# Nanobody against a PaaI family thioesterase: design review by substitution

The surface covered by this binder is a patch of β-strand edged by loops. Its strands present several arginines beside a valine and tyrosines, so positive charge and greasy surface lie close together. One bordering loop carries acids and a glutamine. Another offers exposed backbone and ends near a further arginine.

The target is a PaaI family thioesterase from a Thermoplasmata archaeon, and the binder is a nanobody. Both the structures and the rankings discussed here were computed; nothing was measured in a laboratory.

Target sequence: MTRPPAAPRPVAYRSPRDLARANRLGGFHQTVGFLIDAEQSGEGYCTVAGTVDQRHLNINGVVHGGVYATILDTAMGGAVVTTLGEGETTATTSLYVEFLRGAREDAVLRARGDVLRRGRHLAFAEGNLYDAEGHRLSQAHGTWYIWSAEEPPSSRRGAPTPASRRSGARSSRRS

Starting nanobody sequence: EVQLVESGGGVVQPGGSLRLSCVASRITGPLDMMAWYRQTPGNQRDWLATIFSGGDTAYADSVKGRFTVSRDNAKNTVYLQMNSLRPEDTALYYCRDIEYNYWGQGTLVTVSS

Predicted complex (target, then binder):
Amino acid sequence: MTRPPAAPRPVAYRSPRDLARANRLGGFHQTVGFLIDAEQSGEGYCTVAGTVDQRHLNINGVVHGGVYATILDTAMGGAVVTTLGEGETTATTSLYVEFLRGAREDAVLRARGDVLRRGRHLAFAEGNLYDAEGHRLSQAHGTWYIWSAEEPPSSRRGAPTPASRRSGARSSRRS
Amino acid sequence: EVQLVESGGGVVQPGGSLRLSCVASRITGPLDMMAWYRQTPGNQRDWLATIFSGGDTAYADSVKGRFTVSRDNAKNTVYLQMNSLRPEDTALYYCRDIEYNYWGQGTLVTVSS
């Protein structure tokens, strides 16, 4: 059972600005409607929140599993972003999601991602997703590849191909 | 490690009001999802309300409009303002930190008719 890292006071002023940029630049975040809560994010961890609406449902009125995966990828990737140094970027390389409980329209969902270990080129993270009633809906584990922006992208065959490079959205992979 | 202590319970007449407090101590990180539950003898704990770190709230239908959850982050305290109390609100009231699954010991509210 992993406790989240302590968040010192200075982290809030720095972390919210860095993560809020991901919200503004991440078109997929905005399309899905589950955004980073920068005020509840800091070094080594990230919170994502939103409310379920019709976009998220299958025909039976239950949240599609892909939505959970998107939320968790955002929270876990956001946590990894908080560990990046100058010039570094990251991409998701694996994500394992366990779907524990369904959710329906109007459910308020909140996920927390935590970095478990950050090496030079590889980070490990975990994530947990809750509803407002305190049920754990899903949990995940995953890995992130980390590289310097000066490296040629094609030389990183094992990392996901960068999406559009229109603006600096590479830090979180825009779940 | 996190310790939650509820207070503010007591005896009140129907239609009355009480404000419960939940003080968190021994905190190792920021508090996010904090919630209130209640329990009557022989029954499961019922969820009442949740407040998120950003100030958003959610309520069970049974208390919506009568109960208000709020927080004071400087004091690491969550409140439950209970208005228009009814005899069926008599219960042991608990505070919970959802992410870590920590519970307080509870504070008793009795609404005597």
């Amino acid at each position: 059972m992993t406790r989240p890292p302590a968040a010192p006071r200075p982290v809030a002023y720095r972390s919210p600005r860095d993560l809020a940029r991901a919200n503004r630049l991440g078109g997929f975040h905005q399309t899905v409607g589950f955004l980073i809560d920068a005020e509840q994010s800091g070094e080594g961890y990230c919170t994502v929140a939103g409310t379920v609406d019709q976009r998220h449902l299958n025909i039976n009125g239950v949240v599609h599993g892909g939505v959970y995966a998107t939320i968790l990828d955002t929270a876990m990737g956001g946590a990894v972003v908080t560990t990046l140094g100058e010039g570094e970027t990251t991409a998701t390389t694996s994500l394992y999601v366990e779907f524990l409980r369904g959710a329906r329209e109007d459910a308020v969902l909140r996920a927390r991602g935590d970095v478990l270990r950050r090496g030079r080129h590889l980070a490990f993270a975990e994530g947990n997703l809750y509803d407002a009633e305190g049920h754990r809906l899903s949990q995940a584990h995953g890995t992130w590849y980390i590289w310097s922006a000066e490296e040629p992208p094609s030389s990183r065959r094992g990392a996901p191909t960068p999406a559009s490079r229109r603006s600096g959205a590479r830090s979180s992979r825009r779940s | 490690e996190v310790q939650l202590v509820e207070s503010g319970g007591g005896v009140v007449q129907p239609g009355g009001s009480l404000r419960l407090s939940c003080v968190a101590s021994r905190i190792t990180g920021p508090l996010d999802m904090m919630a209130w539950y209640r329990q009557t003898p022989g029954n499961q704990r019922d969820w009442l309300a949740t407040i998120f770190s950003g100030g958003d709230t959610a309520y069970a239908d049974s208390v919506k409009g009568r109960f208000t959850v709020s927080r004071d982050n400087a004091k690491n305290t969550v409140y439950l303002q209970m208005n228009s109390l009814r005899p069926e609100d008599t219960a042991l009231y608990y505070c919970r930190d959802i992410e870590y699954n920590y519970w307080g010991q509870g504070t008793l509210v009795t609404v005597s008719s």

Residues are numbered sequentially along each chain, not by an antibody scheme.

In the starting model, binder D32 (CDR1) formed a salt bridge with target R110. In CDR2, F52 lay against V108, R110 and A132, and the T50 side chain hydrogen-bonded to the backbone of A132. In CDR3, R96 reached the backbone of G134 and I98 sat against Y130 and G134. Framework residues Y37 and W47 met the loop at A132 and E133.

## S53D/G54R

The first round changed two neighbors in CDR2. S53 hydrogen-bonded to target Q40, while G54 had no lasting contact. The pair was predicted to be strongly deleterious, and the template stayed as it was. The model gave no reliable placement for either new side chain. An acid at 53 may suit this area poorly, since the nearby target loop already holds D37 and E39.

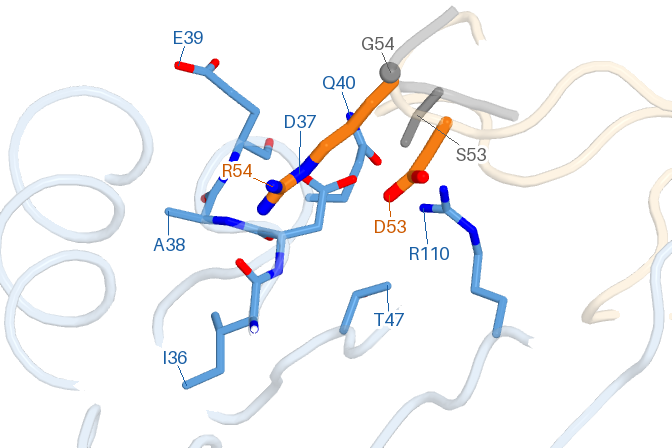
Close-up of S53D and G54R laid onto the earlier design's pose, near target D37, E39, Q40 and R110, with old side chains gray, new ones orange and target residues blue. The close-ups each come from a single predicted structure, whose polar contacts are dashed; a bond that most other predictions lack is treated as absent in the text.

## A58I/I98A

This round enlarged one side chain and trimmed another. A58 (CDR2) only grazed target A132; I98 (CDR3) rested on Y130 and G134. The double variant ranked far worse, so the template was kept. No trustworthy interface was modelled. Alanine at 98 offers much less nonpolar surface to Y130, a plausible cause, though the two substitutions were not separated.

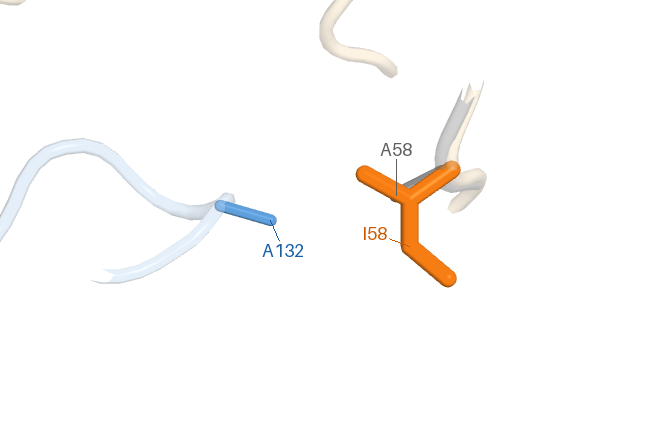
Close-up of A58I laid onto the earlier design's pose, beside target A132.

## P30K/E99L

P30 (CDR1) lay at the margin of Q40 and Y45. E99 (CDR3) touched Y130 and hydrogen-bonded to it through its own backbone. Together, the substitutions were predicted to strengthen binding, and this variant became the template. K30 formed a salt bridge with target E39, and L99 settled against R110, R112 and Y130. Both changes look favorable on chemical grounds: a base met an acid, and a nonpolar side chain replaced a charge beside an aromatic ring. Their shares of the gain are unknown.

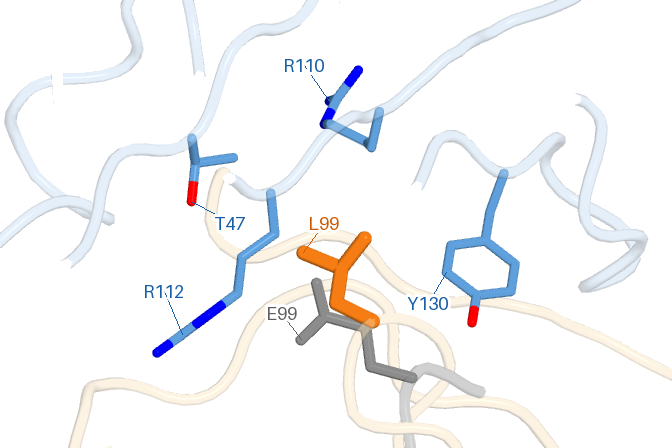
Close-up of E99L, with target T47, R110, R112 and Y130.

## F52D/Y100W

F52 (CDR2) still covered V108, R110 and A132, while Y100 (CDR3) hydrogen-bonded to R112 and lay against it. Replacing both was expected to hurt binding badly, and the template did not change. The variant's pose could not be trusted. Aspartate could in principle attract R110, but it gives up the nonpolar surface that phenylalanine offered V108 and A132, which may have cost more.

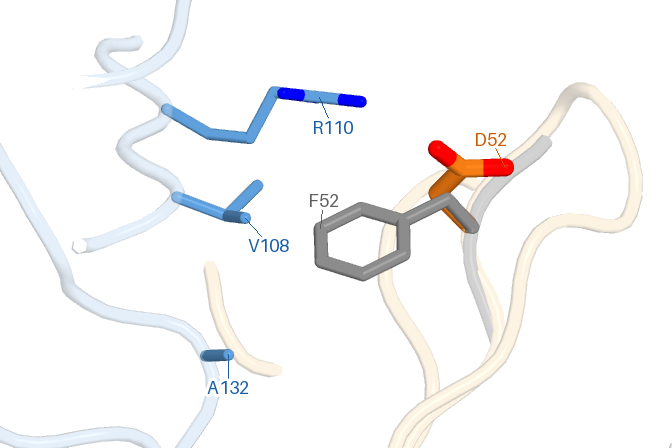
Close-up of F52D laid onto the earlier design's pose, near target V108, R110 and A132.

## S53L/A58W

Two larger nonpolar side chains were placed in CDR2. S53 now rested on Q40 without the earlier hydrogen bond, and A58 still only grazed A132. The variant ranked worse, though not drastically so, and was dropped. L53 kept its contact with Q40, and W58 gained contact with V108 and A132. Added contact therefore did not bring a better ranking; one possibility is that leucine is a poor partner for the polar Q40.

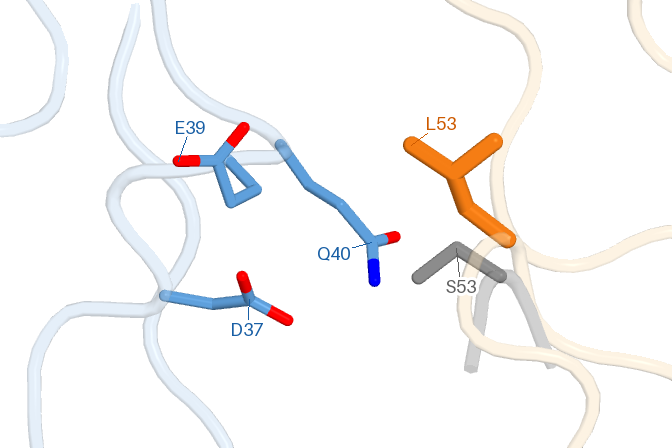
Close-up of S53L, near target D37, E39 and Q40.

## F52E/I98L

Here F52, over V108, R110 and A132, became an acid, and I98, against Y130 and G134, became its isomer leucine. The prediction was strongly deleterious, leaving the template in place. Neither new residue had a dependable modelled position. As with aspartate, a charge at 52 would sit awkwardly against V108 and A132, but I98L could also have contributed.

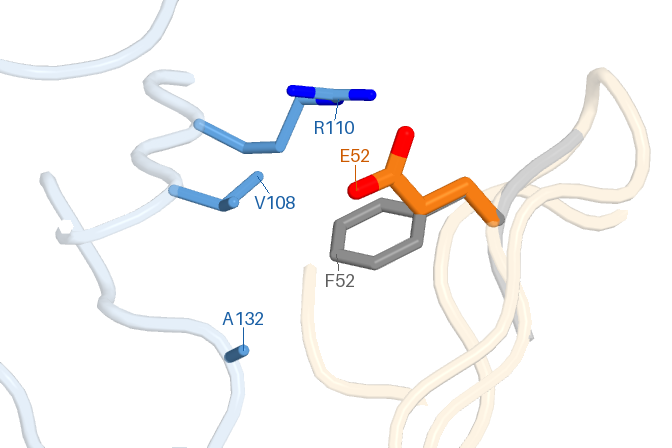
Close-up of F52E laid onto the earlier design's pose, near target V108, R110 and A132.

## A58H/Y100R

A58 began this round with its slight contact to A132, and Y100 with its hydrogen bond to R112. The pair was predicted to be beneficial and was carried forward as the new template. H58 lay against A132, a fuller contact than alanine made. R100, however, ended up near R112, two like charges that should repel, and S53 lost its contact with Q40. The contacts thus account for the gain only in part, with H58 the likelier contributor.

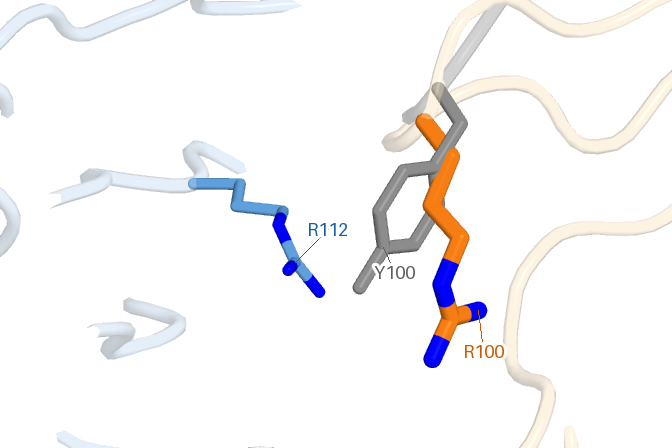
Close-up of Y100R, beside target R112.

## L31F/F52R

L31 (CDR1) just reached Q40; F52 kept its place over V108, R110 and A132. Binding was predicted to be much weaker with both replaced, and the template held. F31 touched Q40 as lightly as leucine had, whereas R52 came close to R110. That repulsion, along with the lost nonpolar surface, is a reasonable explanation.

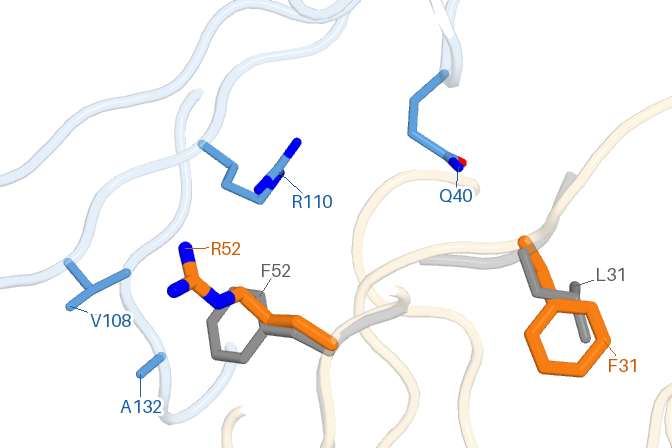
Close-up of L31F and F52R, near target Q40, V108, R110 and A132.

## D32Y/L99R

D32 held its salt bridge with R110 and touched Q40, although it also sat near the acid D37. L99 lay against R110 and R112. Substituting both ranked far worse, and the template was retained. Y32 hydrogen-bonded to T47 and rested on R112, while R99 also lay against R112 despite the matching charge. Several contacts appeared elsewhere, but the exchange removed an acid from an arginine-rich area and added a base to it, which probably outweighed them.

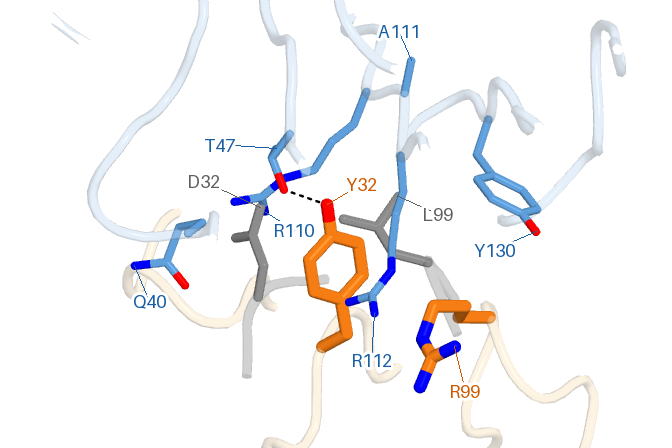
Close-up of D32Y and L99R, near target T47, R110, R112 and Y130.

## H58Y/R96Y

H58 lay against A132, and the R96 side chain hydrogen-bonded to the backbone of G134. The two tyrosines were expected to hurt binding severely, so the template was unchanged. Y58 touched both V108 and A132, but Y96 found no lasting partner. The lost hydrogen bond at 96 is the more visible deficit, though the round did not test it alone.

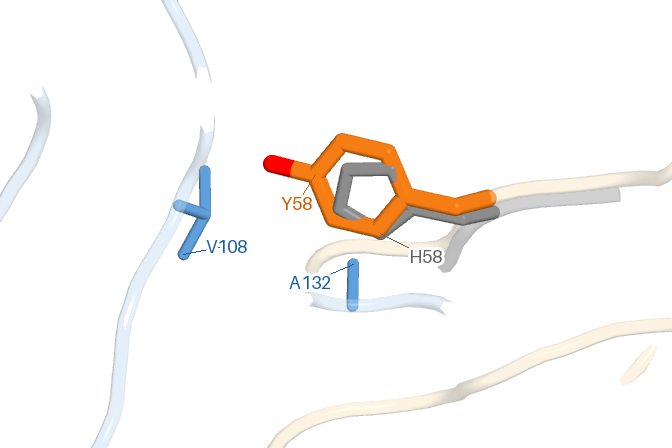
Close-up of H58Y, beside target V108 and A132.

## I98L/N101D

I98 rested on Y130 and G134, and N101 (CDR3) lay at the edge of Y130 and R136. This combination ranked far worse and was set aside. L98 kept G134 but lost Y130, and D101 came no closer to R136 than asparagine had. Leucine matches isoleucine in size, so the difference may lie in the shape of the side chain.

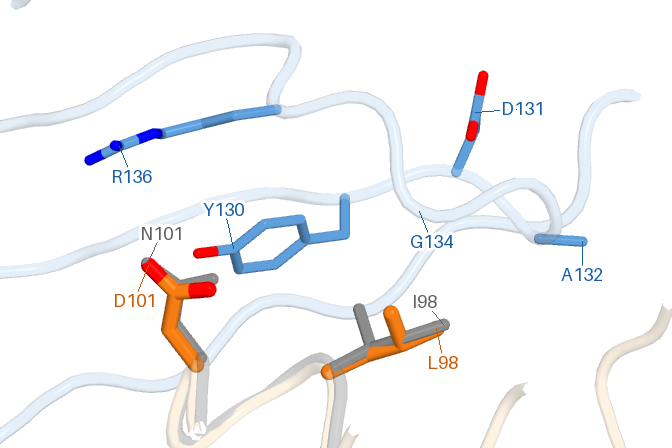
Close-up of I98L and N101D, near target Y130, G134 and R136.

## T28V/D32E/I98M

T28 (CDR1) skimmed Y45, D32 bridged to R110, and I98 sat on Y130 and G134. The triple variant was predicted to be strongly deleterious, and the template remained. No reliable pose emerged. Glutamate keeps the charge of D32 and methionine stays nonpolar, so altered length or shape may matter, but the round cannot say at which position.

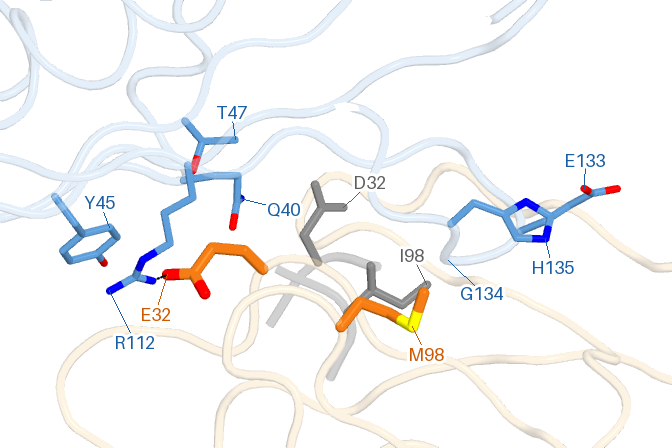
Close-up of D32E and I98M, near target Q40, T47, R112 and G134.

## F52R/R96K/L99S

F52 covered V108, R110 and A132; R96 bonded to the backbone of G134; L99 lay against R110 and R112. Changing all three was predicted to weaken binding greatly, and the template stood. The modelled arrangement was unreliable. The substitutions put a base near R110 again and removed nonpolar surface at 99, either of which could have contributed.

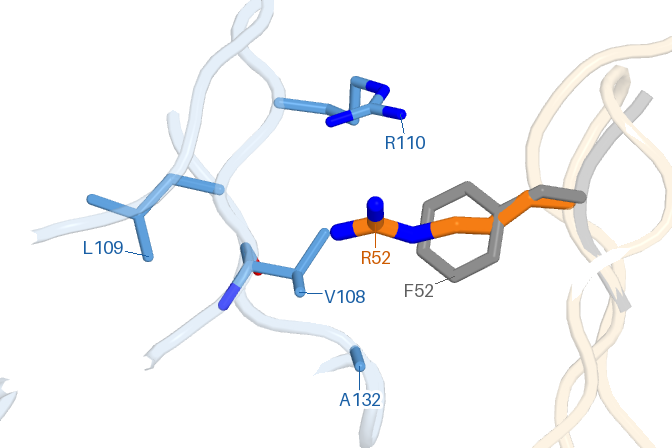
Close-up of F52R laid onto the earlier design's pose, near target V108, R110 and A132.

## T50I/H58N/R100N

T50 (CDR2) hydrogen-bonded through its side chain to the backbone of A132, H58 lay against that same residue, and R100 sat near R112. The variant ranked far worse, and the template was kept. Its pose was not dependable. Isoleucine cannot make the hydrogen bond that threonine made, a likely loss. Easing the charge clash at 100 did not rescue the combination.

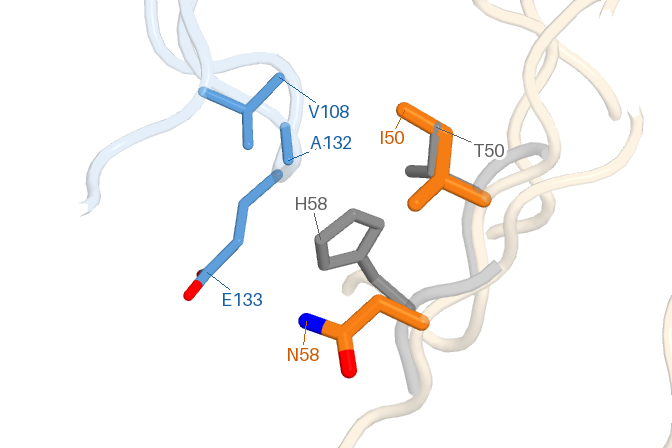
Close-up of T50I and H58N laid onto the earlier design's pose, near target V108, A132 and E133.

## D32Y/I98A

D32 again brought its salt bridge with R110, and I98 its contact with Y130 and G134. Replacing both was expected to be severely harmful, so neither substitution was adopted. The model did not settle on a credible pose. Tyrosine lacks the negative charge that paired with R110, and alanine lacks most of isoleucine's bulk; the two effects cannot be told apart.

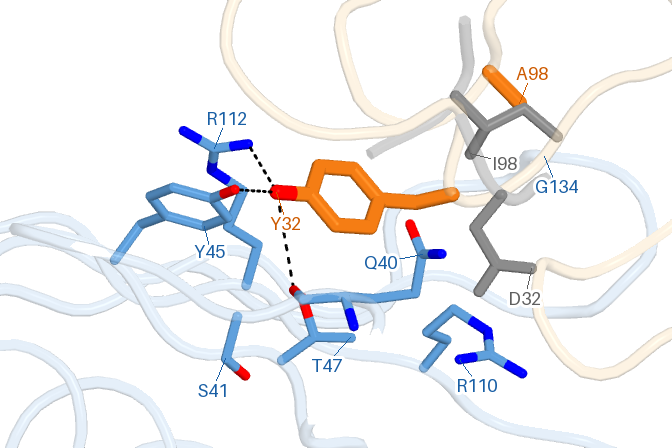
Close-up of D32Y and I98A, near target T47, R110, R112 and G134.

## F52I/G54N/N101D

F52 touched V108, R110 and A132, G54 had no steady partner, and N101 lay at the edge of Y130 and R136. The triple substitution was predicted to strengthen binding and became the template. I52 touched only R110, and N54 still met nothing. D101 now formed a salt bridge with R136, the clearest candidate for the gain, while H58 added contact with V108 and S53 regained Q40.

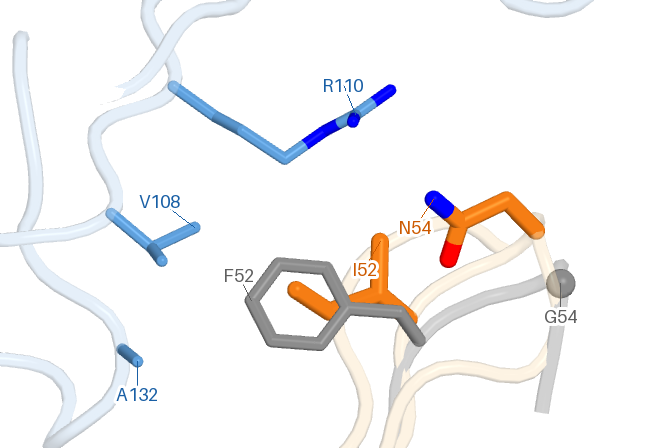
Close-up of F52I and G54N, near target V108, R110 and A132.

## The resulting design

The best design combined P30K, F52I, G54N, A58H, E99L, Y100R and N101D. It ranked far better than the starting nanobody, with a confidently predicted interface.

Final nanobody sequence: EVQLVESGGGVVQPGGSLRLSCVASRITGKLDMMAWYRQTPGNQRDWLATIISNGDTHYADSVKGRFTVSRDNAKNTVYLQMNSLRPEDTALYYCRDILRDYWGQGTLVTVSS

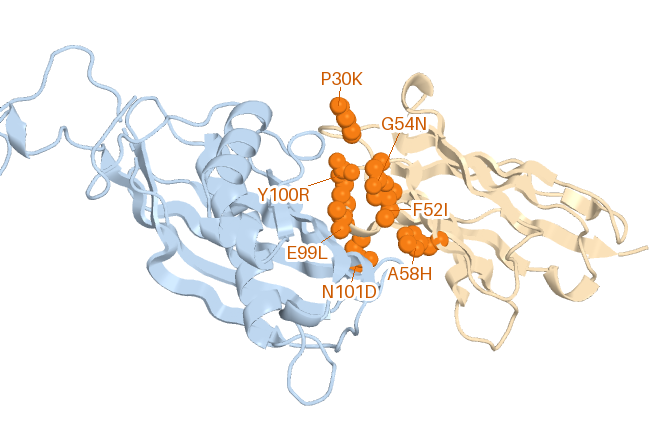
The whole final complex, with the target pale blue, the binder pale orange and the side chains that differ from the start shown as orange spheres.

## What this target wants from a binder

The predictions favor matching charges around the rim. A base at 30 suits E39, and an acid at 32 suits R110; tyrosine and even glutamate at 32 appeared only in much poorer variants. Aspartate at 101 is useful when it reaches R136, which it did in one setting but not in another.

Between these charges, the predictions favor nonpolar side chains. Position 52 accepted phenylalanine or isoleucine, while every variant with an acid or arginine there did far worse. Leucine at 99 fared better than arginine or serine. Isoleucine at 98 is best left alone, since alanine, leucine and methionine all came with large losses. All of these substitutions were tested in company, so the pattern is stronger than any single case.

T50 and R96 are worth keeping for their side-chain hydrogen bonds to the target's backbone. At 58, histidine is favored over the isoleucine, tryptophan, tyrosine and asparagine tried, so more bulk is not automatically better. Serine at 53 is the safer choice beside Q40.

Some questions remain open. R100 sits near R112 without an evident benefit, and N54 has no contact to explain its presence. Testing these two singly would show whether they help or are merely tolerated.